Mutating a minibinder against anaerobic sulfite reductase subunit C

The target was anaerobic sulfite reductase subunit C from Negativicutes.

Target sequence: MIEQNNVIKQHGRIEQRQTGFVAVRIRTIAGNLTSSQLRKVADLCDKYGRGQLHITTRQSVEIHWVQEHRLNILLQEIHDLGLLLAVRGPRVLTVIACPGRGLCQRGISDTVLLAAQLNELMVGHELPGKTKIALSGCPNSCAKPQISDIGLHGVTIPAVAAGCAGCNSCVQGCKAEAIKVQQYVPHIDSNKCVGCGICIKNCPQQAVVARRRGYAVYVGGKIGRTPMLGTKILSAIPEQEAVFYIQAILDVYNRLSFKGERIGTAIKRIGVETFRQEILTQTEPL

Starting binder sequence: GEEAFRQELLRIIRRSRKQVKPGEELKEKFFKLLLKRIRNAKDVKMLKQIFDQFRKQLKRFGLKLQ

All structures and outcomes here were predicted by a model rather than measured, so real binding may differ.

Round 1 changed binder arginine 39 to glutamate and glutamine 53 to leucine. Arg39 had only grazed target Leu286, while Gln53 had hydrogen-bonded to the target's His125, Gln247 and Leu121 backbone. Built from the starting sequence, this variant was predicted to be a far weaker binder, so the start remained the working design. The model could not place the variant reliably. Losing the glutamine's hydrogen bonds was a plausible cause, though either mutation could have contributed.

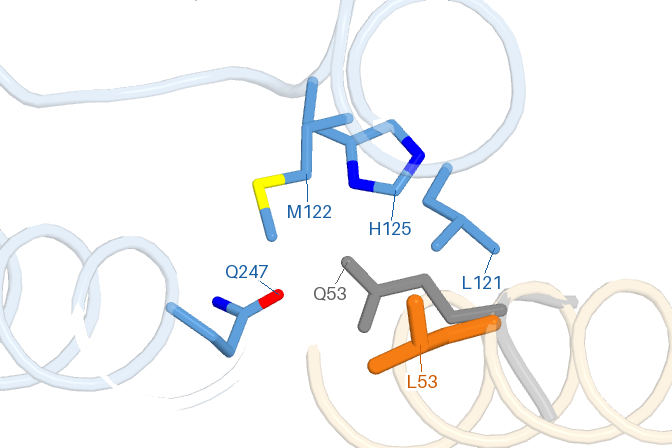
Glutamine 53 to leucine, with the old side chain in gray, the new one in orange, and target Leu121, Met122, His125 and Gln247 in blue. In every panel, a dashed line is a polar contact in that particular model; the text counts only contacts that most of the models share.

Round 2 changed the same hydrogen-bonding glutamine 53 to aspartate. The modelled complex bound less tightly than the working design. Asp53 kept only the bond to target His125, probably because aspartate is shorter and lacks the amide that lets glutamine donate hydrogen bonds.

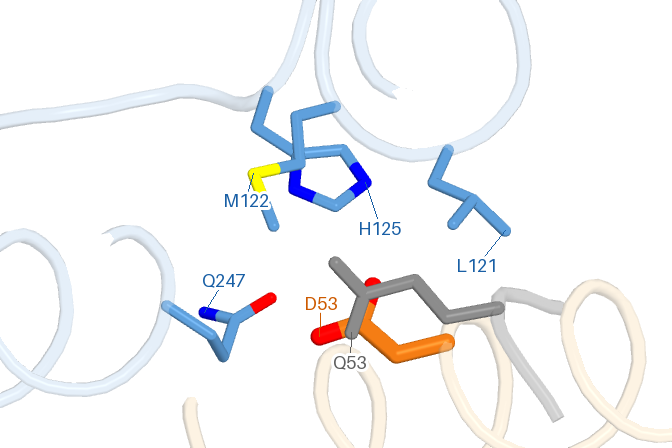
Glutamine 53 to aspartate, with target Leu121, Met122, His125 and Gln247.

Round 3 changed lysine 56 to glutamate and arginine 60 to tyrosine in the binder's third helix. Both had rested against target Glu120, with Arg60 forming a salt bridge to it and also touching target Gln117. Adopting the pair was expected to loosen the hold on the target greatly. Glu56 made no lasting contact, and Tyr60 lay against target Glu120 and Leu121. Removing two positive charges and adding a negative one beside a glutamate probably hurt.

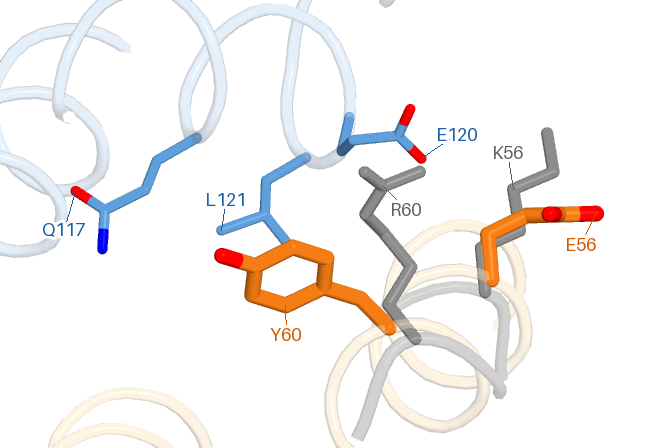
Lysine 56 to glutamate and arginine 60 to tyrosine, with target Gln117, Glu120 and Leu121.

Round 4 changed lysine 36 to arginine and arginine 60 to methionine. Lys36, in the binder's second helix, had touched target Leu286 and hydrogen-bonded to the target backbone at Thr281 and Glu284. Arg60 still had its salt bridge. The variant was predicted to be the stronger binder and became the working design. Arg36 added a backbone bond to target Gln282, Met60 covered target Gln117, Glu120 and Leu121, and binder Lys56 gained a bond to the Glu120 backbone. Arginine's extra donors and methionine's flexible, nonpolar chain may both have helped, but their effects were not separated.

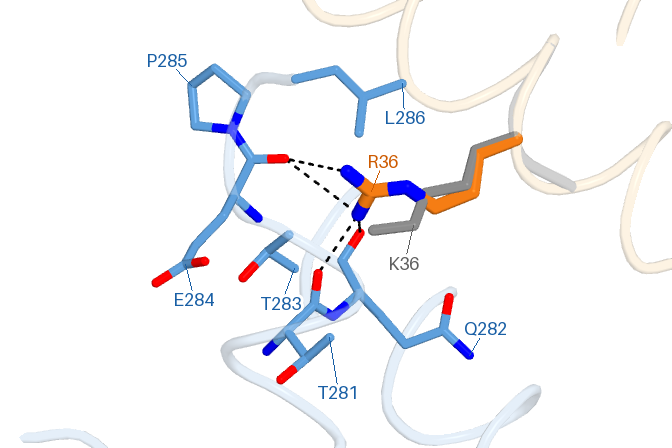
Lysine 36 to arginine, with the target stretch from Thr281 to Leu286.

Round 5 changed glutamine 57 to histidine, at a third-helix position that leaned on target Leu121. The computed complex was much less tightly bound than the working design. His57 still met Leu121, but second-helix contacts shifted, and binder Leu26 came away from target Phe244. The stiffer ring may have altered how the binder sat.

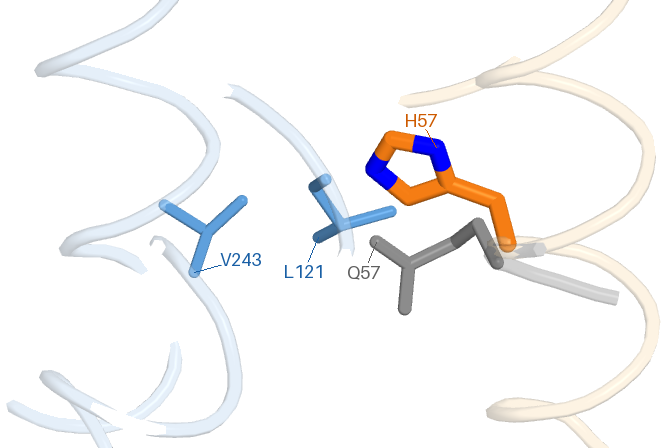
Glutamine 57 to histidine, with target Leu121 and Val243.

Round 6 changed leucine 33 to phenylalanine in the second helix, where the leucine had touched target Phe244 and Thr283. With this mutation, the target was predicted to be held more tightly, and it was carried forward. Phe33 kept both contacts and reached target Gln247, Ala248 and Gln282, suggesting that the ring filled space leucine had left open. Binder Lys42 and Gln49 also gained bonds to the target backbone, at Asn254 and Glu126 respectively.

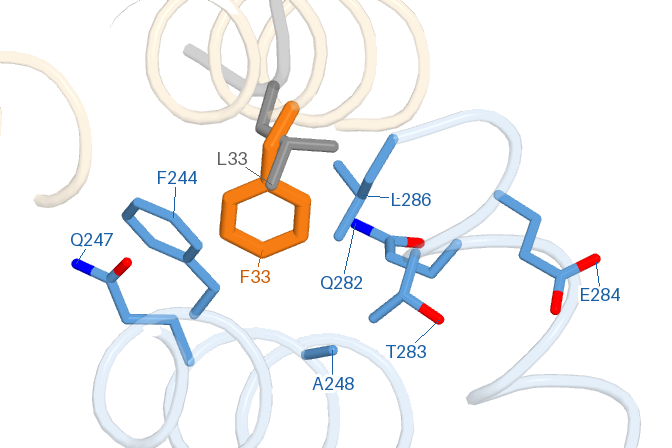
Leucine 33 to phenylalanine, with target residues including Phe244, Gln247, Ala248, Gln282 and Thr283.

Round 7 changed arginine 37 to leucine, one turn farther along. Arg37 had lain against target Gln247 and formed a salt bridge with target Asp251. The resulting variant was a far weaker binder in the prediction, with no dependable placement on the target. Leucine cannot pair with aspartate, so the salt bridge may have been an anchor.

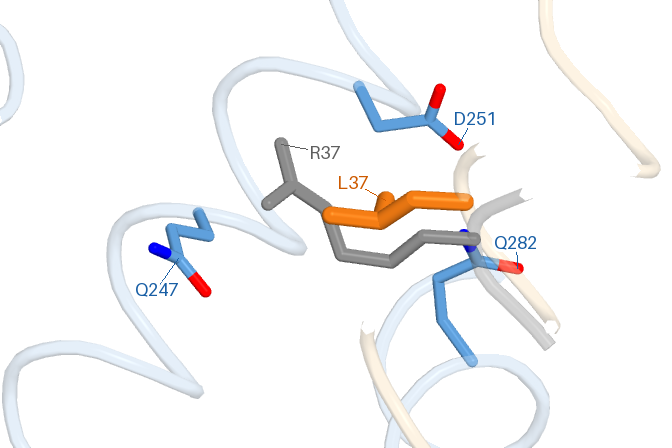
Arginine 37 to leucine, with target Gln247, Asp251 and Gln282.

Round 8 changed lysine 32 to arginine and phenylalanine 33 to glutamine. Lys32 had lacked a consistent partner, while Phe33 had occupied the patch around target Phe244. This complex was predicted to bind less tightly than the working design. Arg32 brushed target Pro285, Gln33 reached only target Phe244 and Gln247, and binder Arg36 lost two backbone bonds. A new bond from Gln33 to the Phe244 backbone probably could not replace the ring's packing, although neither mutation was tested alone.

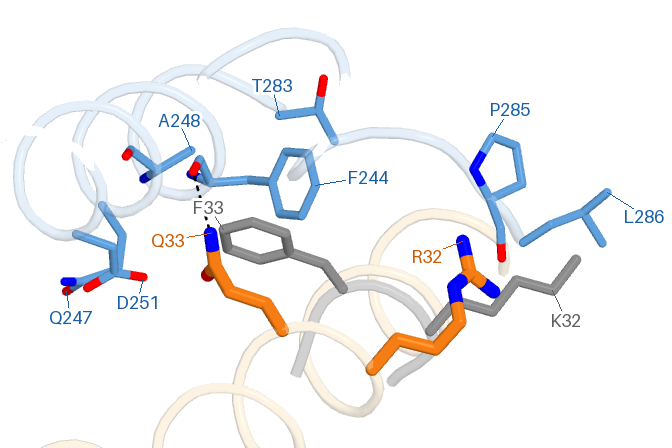
Lysine 32 to arginine and phenylalanine 33 to glutamine, with target residues including Phe244, Gln247, Ala248 and Pro285.

Round 9 changed aspartate 52 to glutamate in the third helix, where Asp52 had hydrogen-bonded to target His125. Taking it up was expected to weaken the hold on the target. Glu52 only skimmed the histidine, and the backbone bonds made by binder Lys42 and Gln49 disappeared. The extra carbon probably moved the acid group out of bonding position.

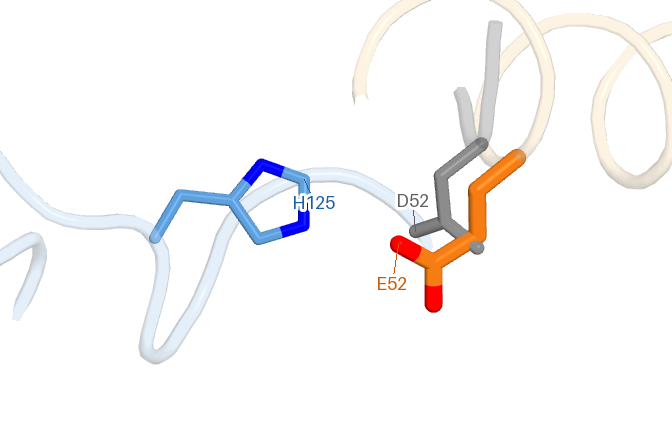
Aspartate 52 to glutamate, with target His125.

Round 10 changed lysine 29 to arginine in the second helix. Lys29 had formed a salt bridge with target Glu241. Compared with the working design, the variant was modelled as a much weaker binder. Arg29 kept the bridge and added contacts with target Phe244 and Thr283, but binder Lys42 and Gln49 lost their backbone bonds, and binder Gln53 no longer pressed on target Leu121. The local gains may have come at the cost of fit elsewhere.

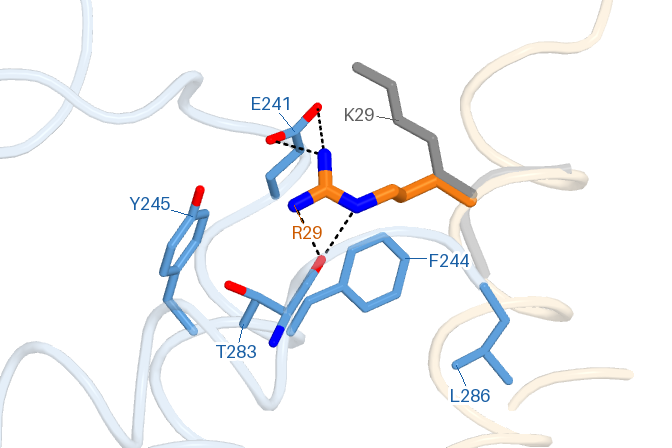
Lysine 29 to arginine, with target residues including Glu241, Phe244 and Thr283.

Round 11 changed lysine 56 to isoleucine and phenylalanine 61 to valine. Lys56 had lain across target Glu120 and Leu121, bonding to the former's backbone, while Phe61 had just reached target Phe244. The predicted complex was less tight than the working design. Ile56 kept the packing without the bond, Val61 had no stable contact, and binder Lys42, Gln49 and Gln53 each lost a hydrogen bond. Either shorter side chain could have been responsible.

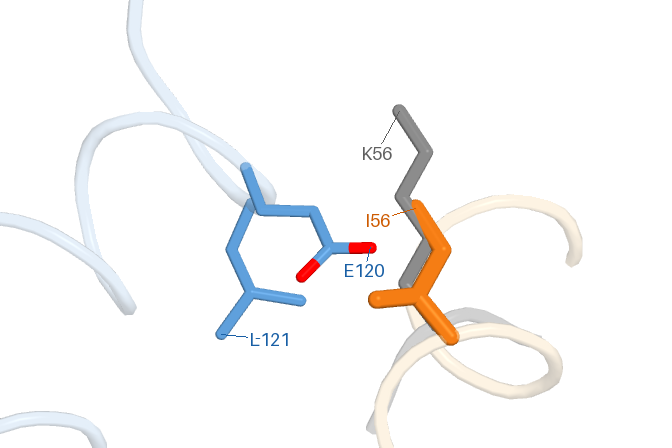
Lysine 56 to isoleucine, with target Glu120 and Leu121.

Round 12 changed only phenylalanine 61 to methionine, replacing the ring that grazed target Phe244. If adopted, it was predicted to leave the target more weakly held. Met61 found no lasting partner, and binder Lys42, Gln49 and Gln53 again lost contacts. The ring may have supported the binder's own packing, since its faint target contact explained little.

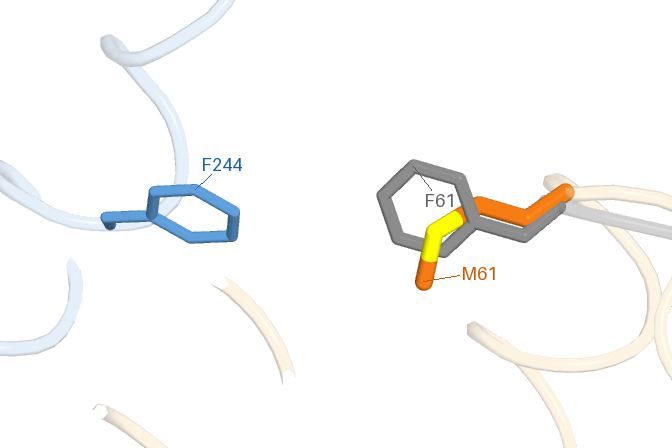
Phenylalanine 61 to methionine, with target Phe244.

Round 13 changed lysine 56 to tyrosine, returning to the residue that bonded to the backbone of target Glu120. This variant was computed to be the weaker binder by a wide margin. Tyr56 spread onto target Gln117 but lost that bond, and binder Lys42, Gln49 and Gln53 each lost one too. All three replacements tried here gave up the backbone bond, suggesting that lysine's flexible, positive tip suited the site.

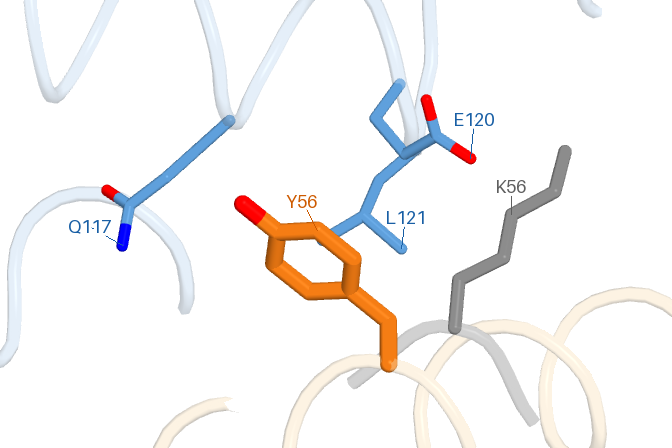
Lysine 56 to tyrosine, with target Gln117, Glu120 and Leu121.

Round 14 changed leucine 34 to asparagine, at a second-helix position with no regular target contact. The complex was predicted to bind more tightly than the working design, and the mutation was kept. Asn34 also stayed clear of the target, but binder Lys42 and Met46 gained contacts with target Asn254. The binder's helices may have settled differently, though the contacts did not show how.

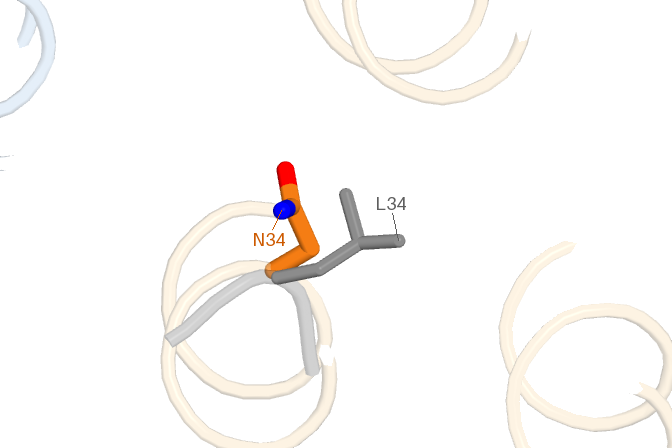
Leucine 34 to asparagine, with no target residue near enough to draw.

That variant was the best design overall, predicted to bind far better than the start. It carried leucine 33 to phenylalanine, leucine 34 to asparagine, lysine 36 to arginine and arginine 60 to methionine.

Final binder sequence: GEEAFRQELLRIIRRSRKQVKPGEELKEKFFKFNLRRIRNAKDVKMLKQIFDQFRKQLKMFGLKLQ

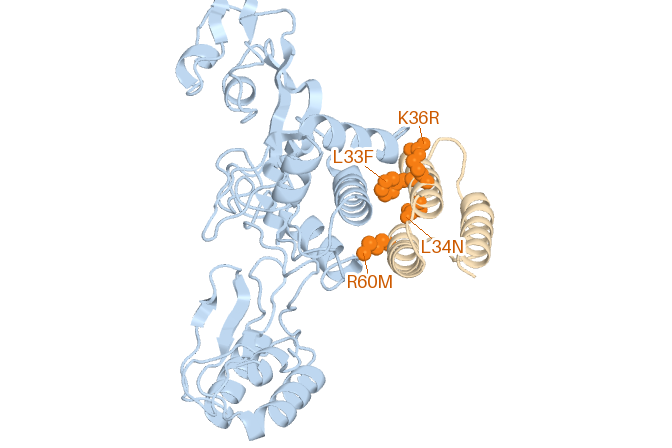
The final complex, with the target in pale blue, the binder in pale orange and the side chains that differ from the start as orange spheres.

On the binder's second helix, the predictions favored an aromatic ring at 33 against target Phe244 and Ala248, arginine at 37 opposite target Asp251, and lysine at 29 opposite target Glu241. They also preferred asparagine to leucine at 34, away from the interface. Arginine at 36, bonding to the target backbone, was favored as a pair with methionine at 60, beside target Leu121.

On the third helix, they favored aspartate at 52 and glutamines at 53 and 57 for hydrogen bonding around target His125 and Gln247, lysine at 56 by target Glu120, and phenylalanine at 61. They went against variants that stripped these polar groups or removed the rings at 33 and 61. Even conservative lengthening at 29 or 52 was disfavored, and extra local contact at 29 or 56 did not pay when hydrogen bonds were lost elsewhere.